Interviewer: How does a helical minibinder grip a site made entirely of loops, where greasy side chains lie among charges and exposed backbone? That is the problem posed by this DUF1540 domain-containing protein from Cellulomonas.

The target sequence is: MSTLAELPPVASCSVDGCSYNDHHSCHAAAITVGGTGDAQCATFIPLSAKGGLDKVVSHVGACQRQDCQHNAHLECGADSIRVGAGHDLADCLTFAPR

The starting binder is: SPAAEEKRELLTQVRSALIEAEGIIREKSSEVVRATARHVRRALRFTRDRLEAMPASPANRGRFALAREKMELYSRELRSLAAQ

Backbone model:
């Protein structure tokens, strides 16, 4: 049965400068987490005009960080994630190295 | 097989969505719309590459179901961008 799988939501995002951010909610269809140093939100768009989907709370569509203990087959298995400033402007703050 | 048909249907969806994203990038003047469509194109390319690498077997049907959920979200965003 394939209907039990669910993508983890982005519970909050404190990166106010992202086009997808509205009141700390991400309105992208889904985000991708990547980067080689800090785990970065690769979906970050540093533009002042707001976009995305009304009434949609974004989810993690893919995660390239196989060194994260939540990563399974390039997907995230966490219950939810948070995005915010770390060393970069938009990091996955839920990243947990193995 | 059901898994092979499911994989084929998903890949058809992804390839069609890539064509739509390319059209938005080419035709829209808004910087945020074009940047957003490029993000969706990257996500779709990743999805396509993952699906192409997955054997069409019963063991992967959960991963195909997850890809279907992702495709619904990306398609929704592309429809919104196309309307802008």
């Amino acid at each position: 049965m394939s209907t039990l799988a669910e993508l983890p939501p982005v519970a909050s995002c404190s990166v106010d400068g992202c086009s997808y951010n509205d009141h700390h909610s991400c309105h992208a269809a889904a985000i991708t987490v990547g980067g080689t140093g800090d785990a970065q939100c690769a979906t970050f768009i540093p533009l002042s005009a707001k976009g995305g989907l009304d009434k949609v709370v974004s989810h993690v569509g893919a995660c390239q960080r196989q060194d994260c203990q939540h990563n399974a087959h390039l997907e995230c298995g966490a219950d939810s994630i948070r995005v915010g400033a770390g060393h970069d402007l938009a990091d996955c703050l839920t990243f947990a190295p193995r | 097989s059901p898994a092979a048909e499911e994989k084929r249907e998903l890949l058809t969806q992804v390839r069609s969505a890539l064509i739509e994203a390319e059209g938005i990038i080419r035709e829209k003047s808004s910087e945020v719309v074009r940047a957003t469509a490029r993000h969706v194109r990257r996500a779709l390319r990743f999805t396509r590459d993952r699906l192409e690498a997955m054997p069409a077997s019963p063991a992967n049907r959960g991963r195909f179901a997850l890809a279907r959920e992702k495709m619904e979200l990306y398609s929704r965003e592309l429809r919104s961008l196309a309307a802008q």

Designer: The binder faces those loops with helices 2 and 3. Every structure and binding outcome here comes from computation, with no measurement behind it. Each variant is compared with the parent, meaning the best design so far.

Interviewer: What does F46V do in the binder's helix 2?

Designer: It is predicted to be harmful. The binder's F46 rests against target A62, Q64 and L74, and with valine the complex has no reliably modelled arrangement. Valine is also hydrophobic, but probably too short to span that patch. Phenylalanine stays.

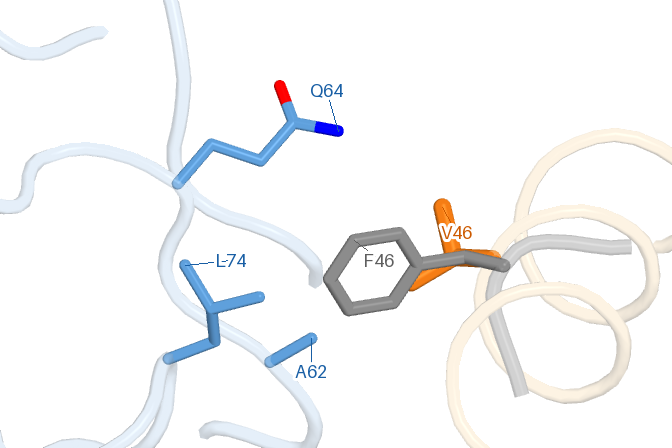
F46V beside target A62, Q64 and L74, with the old side chain gray, the new one orange and target residues blue. Throughout, dashed lines are the polar contacts of just the one model drawn; a bond that most other predictions lack is treated as absent in the text.

Interviewer: What about E31W and R50D in helix 2, with R76M in helix 3?

Designer: Predicted binding is weaker, so the parent stands. Binder E31 and R76 normally touch target L47 and L53, respectively, while R50 hydrogen-bonds to the target's H73 backbone, leans on L74 and pairs with E75. Aspartate could repel E75, but the variant's placement is uncertain and any of the mutations could contribute.

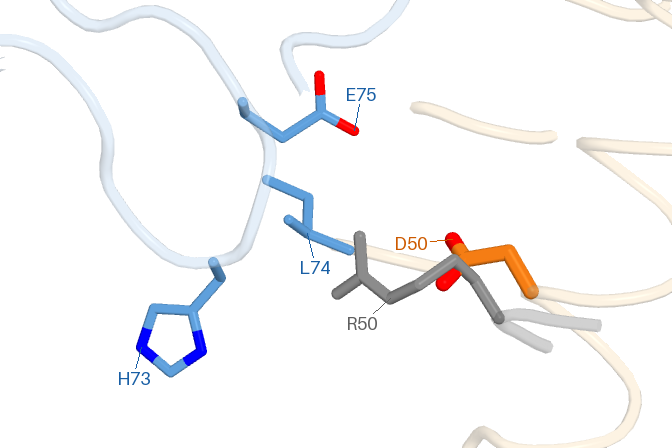
R50D with target H73, L74 and E75.

Interviewer: And V32G, F46G and E77F together?

Designer: Predicted affinity is lower, and they are dropped. The glycines remove the side chains that meet target L47 and A49 and the patch around L74, and may loosen helix 2. In helix 3, phenylalanine cannot reproduce E77's hydrogen bonds to target Y20 and the A29 backbone. No dependable bound structure emerges to separate these explanations.

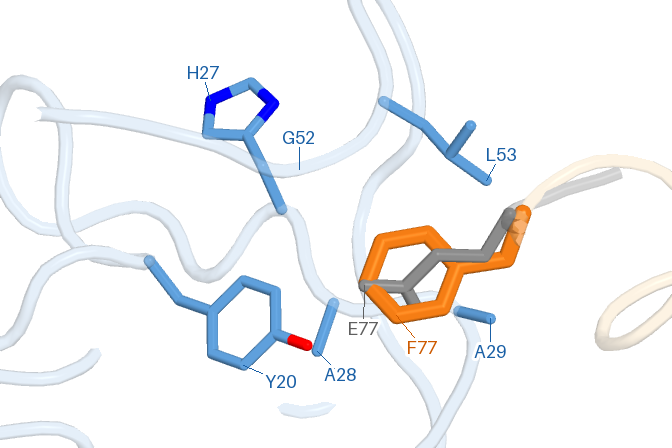
E77F, overlaid on the parent's pose, near target Y20, A29 and L53.

Interviewer: How does the combination of R42E, E69K and E77D fare?

Designer: Predicted binding is far stronger, and this becomes the parent. Binder R42, in helix 2, only grazes target A42, and glutamate finds no lasting partner. Position 69, in helix 3, brushes target A5 either way. D77 gives up the bonds to target Y20 and A29, keeps L53 and forms a salt bridge with K55.

The binder also shifts, bringing V32 against target G51 and T36 against L53, with a backbone hydrogen bond between T36 and target Y20. Some packing against target Q64, G61 and A29 disappears. This variant alone cannot assign the credit.

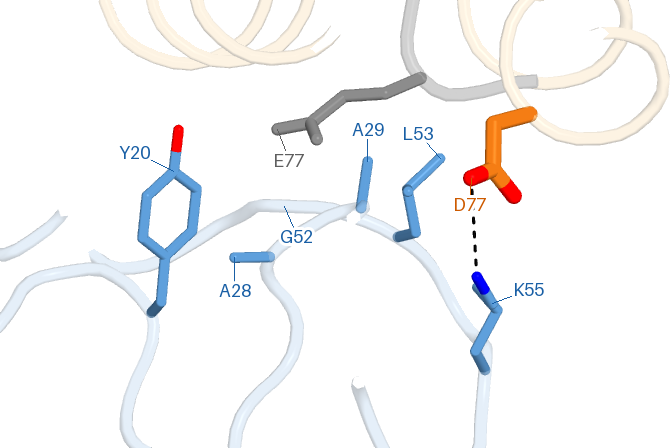
E77D among target Y20, A29, L53 and K55.

Interviewer: What happens with V32R, K70I and L73Y?

Designer: The set is predicted to be very harmful and is discarded. Binder V32 sits against target L47, A49 and G51, an unpromising place for a long, charged arginine. In helix 3, K70 touches target L7, bonds to the G61 backbone and pairs with E75, and isoleucine can make neither polar link. L73 only skims target L7 and H59. The variant cannot be placed with confidence, so the cause stays uncertain.

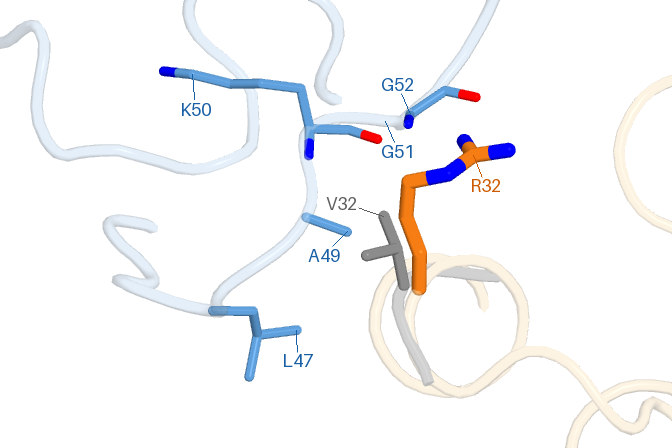
V32R, superimposed on the parent's pose, near target L47, A49 and G51.

Interviewer: And D77E, which restores the original residue?

Designer: Predicted affinity is higher, making this the parent. Glutamate gives up aspartate's contacts with target L53 and K55 but recovers the hydrogen bonds to Y20 and the A29 backbone, probably thanks to its extra methylene. Binder A35 and T36 settle against target I45, and H39 bonds to the A30 backbone. Meanwhile V32 loses target L47 and G51, and T36 its backbone bond with Y20.

Only R42E and E69K now differ from the start, so that pair accounts for the predicted gain so far, though their sparse contacts don't explain it.

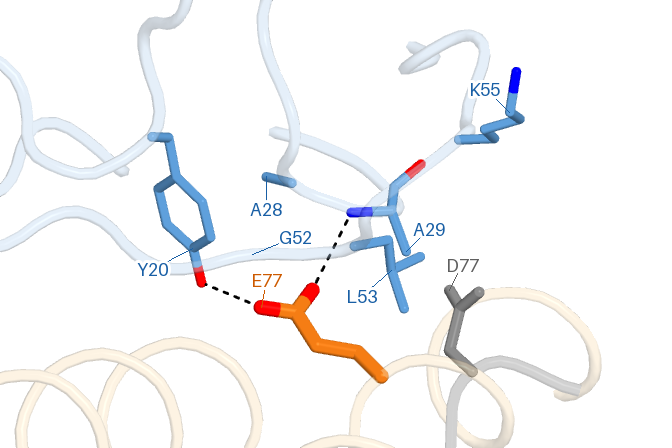
D77E with target Y20, A29, L53 and K55.

Interviewer: What does R76Q do in helix 3?

Designer: It is predicted to be harmless, with no gain, so arginine stays. Glutamine loses a hydrogen bond to the target's K55 backbone but still lies against L53, which suggests the bond is dispensable.

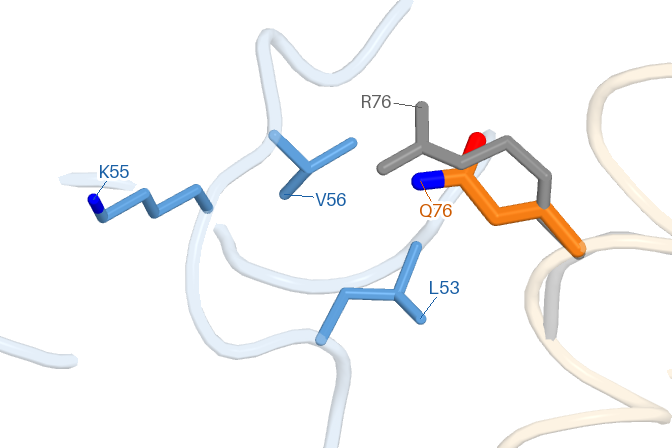
R76Q beside target L53, K55 and V56.

Interviewer: And the same exchange earlier in that helix, R63Q?

Designer: Predicted binding is about the same, and the parent is retained. Arginine rests on target H73, whereas glutamine just brushes E75. That H73 contact seems to add little.

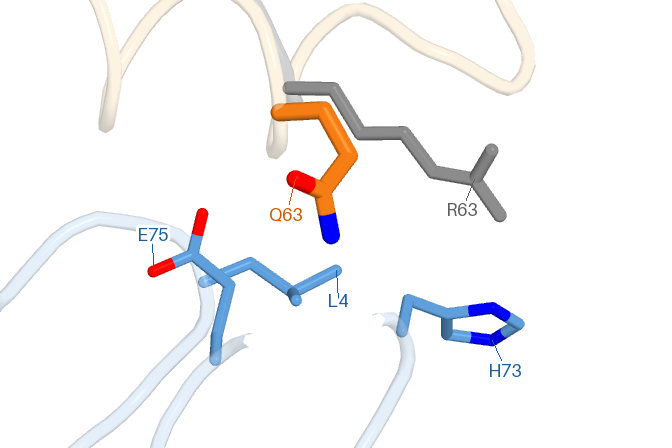
R63Q near target L4, H73 and E75.

Interviewer: What about the helix 2 neighbours A35L and T36M?

Designer: The pair is predicted to be helpful, and both carry forward. Binder A35 reaches only target I45, while leucine adds L47. Methionine keeps threonine's contacts with target Y20 and I45 and extends to S19 and G51. Longer nonpolar side chains plausibly bury more of this surface, although neither mutation can be credited alone.

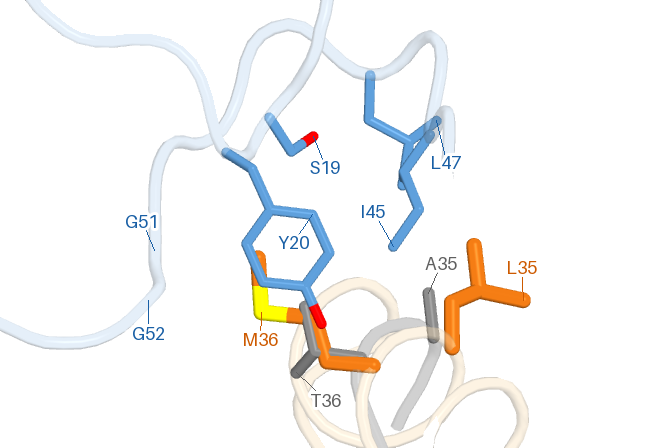
A35L and T36M with target S19, Y20, I45, L47 and G51.

Interviewer: How do H39T, R61Y and K69M compare?

Designer: They leave predicted affinity essentially level and aren't adopted. In helix 2, threonine keeps histidine's contact with target T43 and adds I45 and a hydrogen bond to Y20, while V32 regains target L47. Position 61, in helix 3, stays out of steady contact. M69 loses the salt bridge to target E6 and the L7 contact that lysine makes in this parent. Gains and losses may cancel, or all be small.

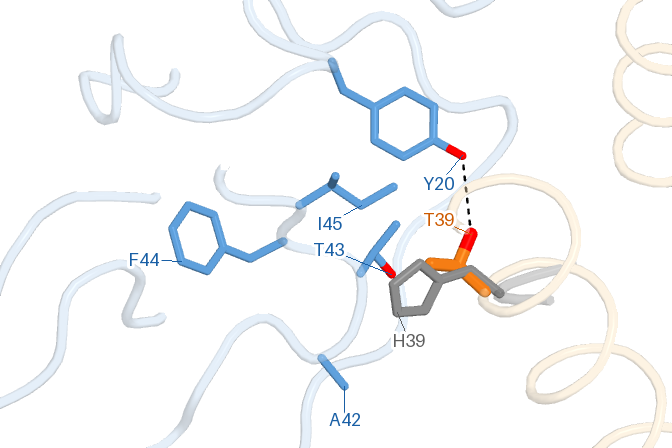
H39T beside target Y20, T43 and I45.

Interviewer: And S80A, near the end of helix 3?

Designer: That is predicted to be neutral, so serine remains. It lightly touches target G52 and L53, and alanine grazes only L53. The hydroxyl appears to have little to do at this edge.

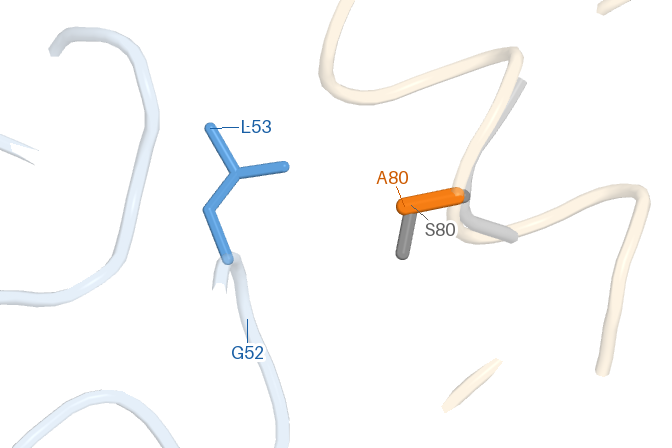
S80A next to target G52 and L53.

Interviewer: What does H39R do?

Designer: Predicted binding is stronger, and it joins the parent. Histidine simply rests against target T43. Arginine lies along T43 and I45 and hydrogen-bonds to the backbone of A42, T43 and F44, while binder V32 picks up target L47. Loops often leave carbonyl oxygens exposed, and arginine's reach and multiple donors probably suit this stretch.

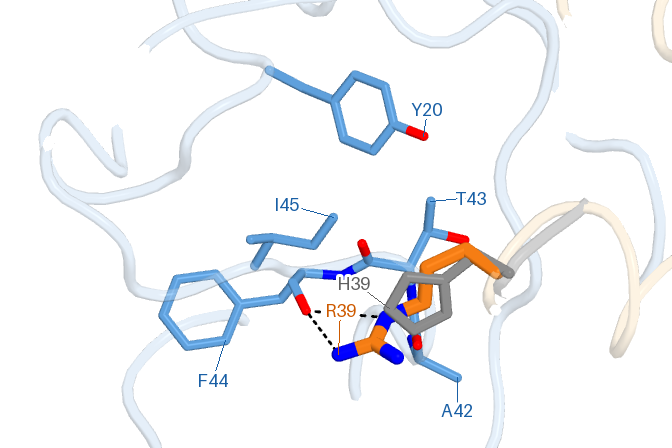
H39R with target A42, T43, F44 and I45.

Interviewer: How about R61K with Y74H, both in helix 3?

Designer: Predicted affinity hardly moves, and neither is kept. Binder position 61 has no persistent partner with either residue. Y74 now only skims target A30 and G61, and histidine skims A30, so there seems little to lose.

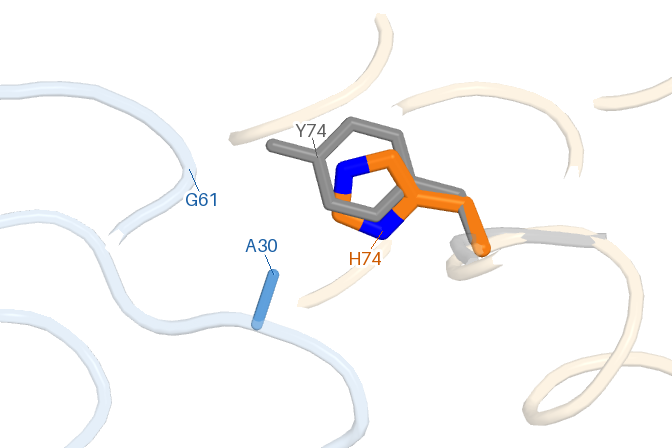
Y74H near target A30 and G61.

Interviewer: And A65T in the same helix?

Designer: The mutation is predicted to be harmless but no improvement, leaving the parent in place. Alanine's packing against target L4 gives way to a glancing contact with A5. Binder L66 gains target E6 and K69 bonds to the A5 backbone, which may compensate.

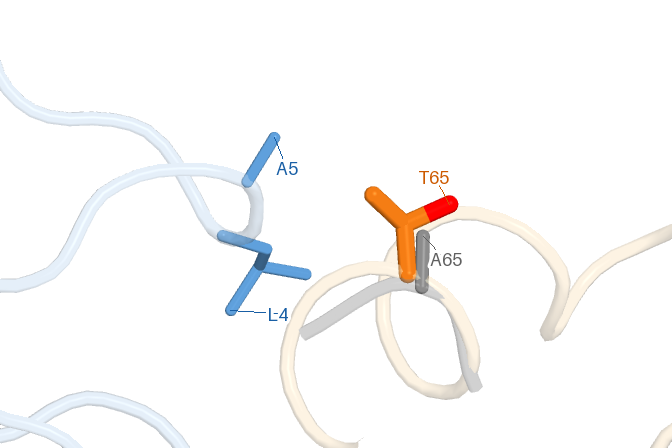
A65T beside target L4 and A5.

Interviewer: What comes of E31V in helix 2?

Designer: Predicted binding is effectively unchanged, so glutamate stays. E31 lies against target L47, which the shorter valine scarcely reaches. Binder V32 also loses L47, while R63 gains target H73. A more hydrophobic residue seems to offer nothing if it falls short of its partner.

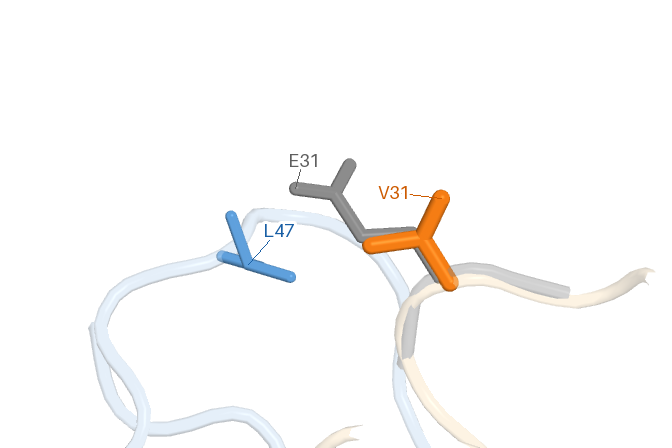
E31V next to target L47.

Interviewer: And G62L with R76Y in helix 3?

Designer: Together they are predicted to be neutral, and the parent holds. Binder position 62 trades a faint contact with target L4 for one with T3. Tyrosine keeps target L53 but loses the K55 backbone bond, much as glutamine does. Binder R63 gains packing and a hydrogen bond with target H73, without a net benefit.

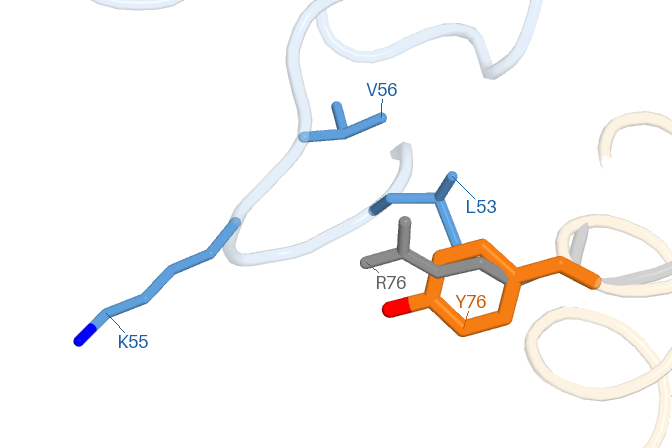
R76Y with target L53, K55 and V56.

Interviewer: What about R39I and A65M?

Designer: Predicted affinity is lower, so both are set aside. Isoleucine still meets target T43 and I45, but its side chain cannot hydrogen-bond to the loop backbone, a likely cost. However, M65 also loses target L4, and R76 its bond to K55. New packing by binder Y74 on target A29, and by E77 on A29 and L53, doesn't make up the difference.

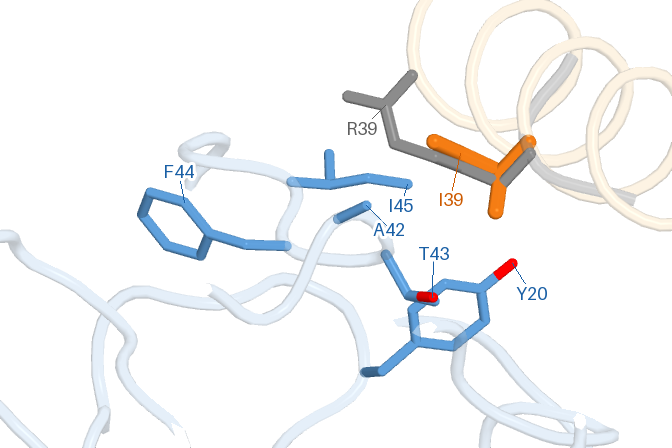
R39I among target A42, T43, F44 and I45.

Interviewer: And R39W with K69L?

Designer: This variant's predicted binding is weaker, and the parent continues. Tryptophan contacts target A30, I31 and T43 and hydrogen-bonds to T43, but lacks arginine's backbone network, which may be the reason. L69 lies against target T3, L4 and L7, where lysine only brushes L4, A5 and E6. Binder E77 gains packing on target A29 and R76 loses its K55 bond, so position 39 isn't the only suspect.

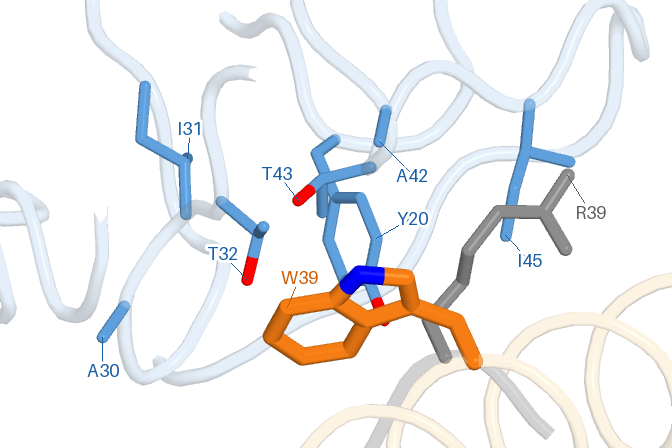
R39W near target A30, I31, A42 and T43.

Interviewer: How do M36F and R76F turn out?

Designer: They are predicted to be very harmful, and neither is retained. F36 meets the same target residues as methionine: S19, Y20, I45 and G51. F76 keeps target L53 without the K55 bond. Binder E31 and V32 both lose target L47, while L66 gains E6 and E77 gains packing on A29.

Since position 76 tolerates glutamine and, alongside G62L, tyrosine, I suspect a rigid ring at 36 fits worse than flexible methionine. That mutation isn't isolated, though, and the contacts don't fully explain so large a drop.

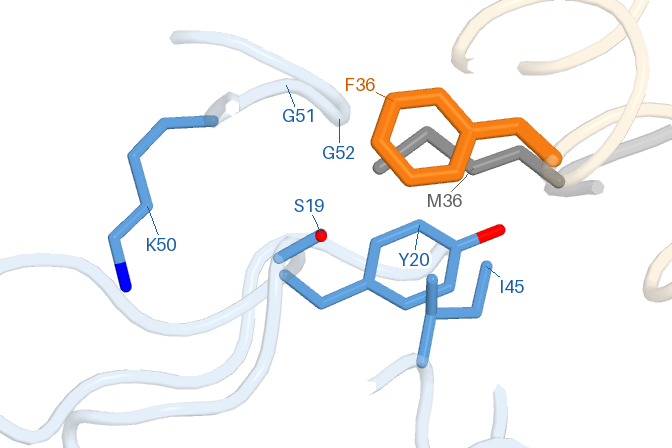
M36F with target S19, Y20, I45 and G51.

Interviewer: Which design is best overall?

Designer: The one carrying A35L, T36M, H39R, R42E and E69K. Its predicted binding is far stronger than the starting binder's, and its interface is modelled with confidence.

Its sequence is: SPAAEEKRELLTQVRSALIEAEGIIREKSSEVVRLMARRVREALRFTRDRLEAMPASPANRGRFALARKKMELYSRELRSLAAQ

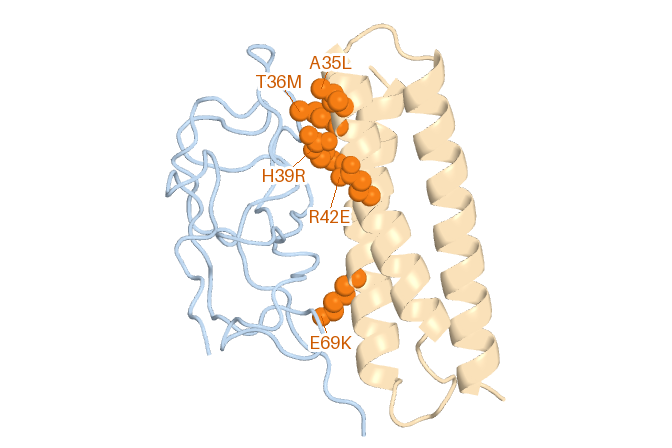
The whole final complex, with the target pale blue, the binder pale orange and side chains that differ from the start as orange spheres.

Interviewer: So what does this target want from a binder?

Designer: On helix 2, the predictions favor nonpolar side chains, V32, L35 and a flexible M36, over the target surface around Y20, I45 and L47. They favor arginine at 39 to bond with the target backbone from A42 to F44, and a large hydrophobic residue, F46, against A62, Q64 and L74.

On helix 3, they prefer glutamate to aspartate at 77, reaching target Y20 and A29. Binder R50 and K70, which bond to the target's H73 and G61 backbones near acidic E75, look worth keeping, although the evidence for them, as for V32, comes from combined mutations. E42 and K69 are favored as a pair for unclear reasons. Binder positions 31, 61, 62, 63, 65, 74, 76 and 80 each accept some substitution.

The predictions argue against shrinking 46 or shortening 77. More tentatively, they argue against an acid at 50, glycine or arginine at 32, an aromatic ring at 36, and hydrophobic replacements for the side chains at 39, 70 and 77 that bond to the target's loop backbone.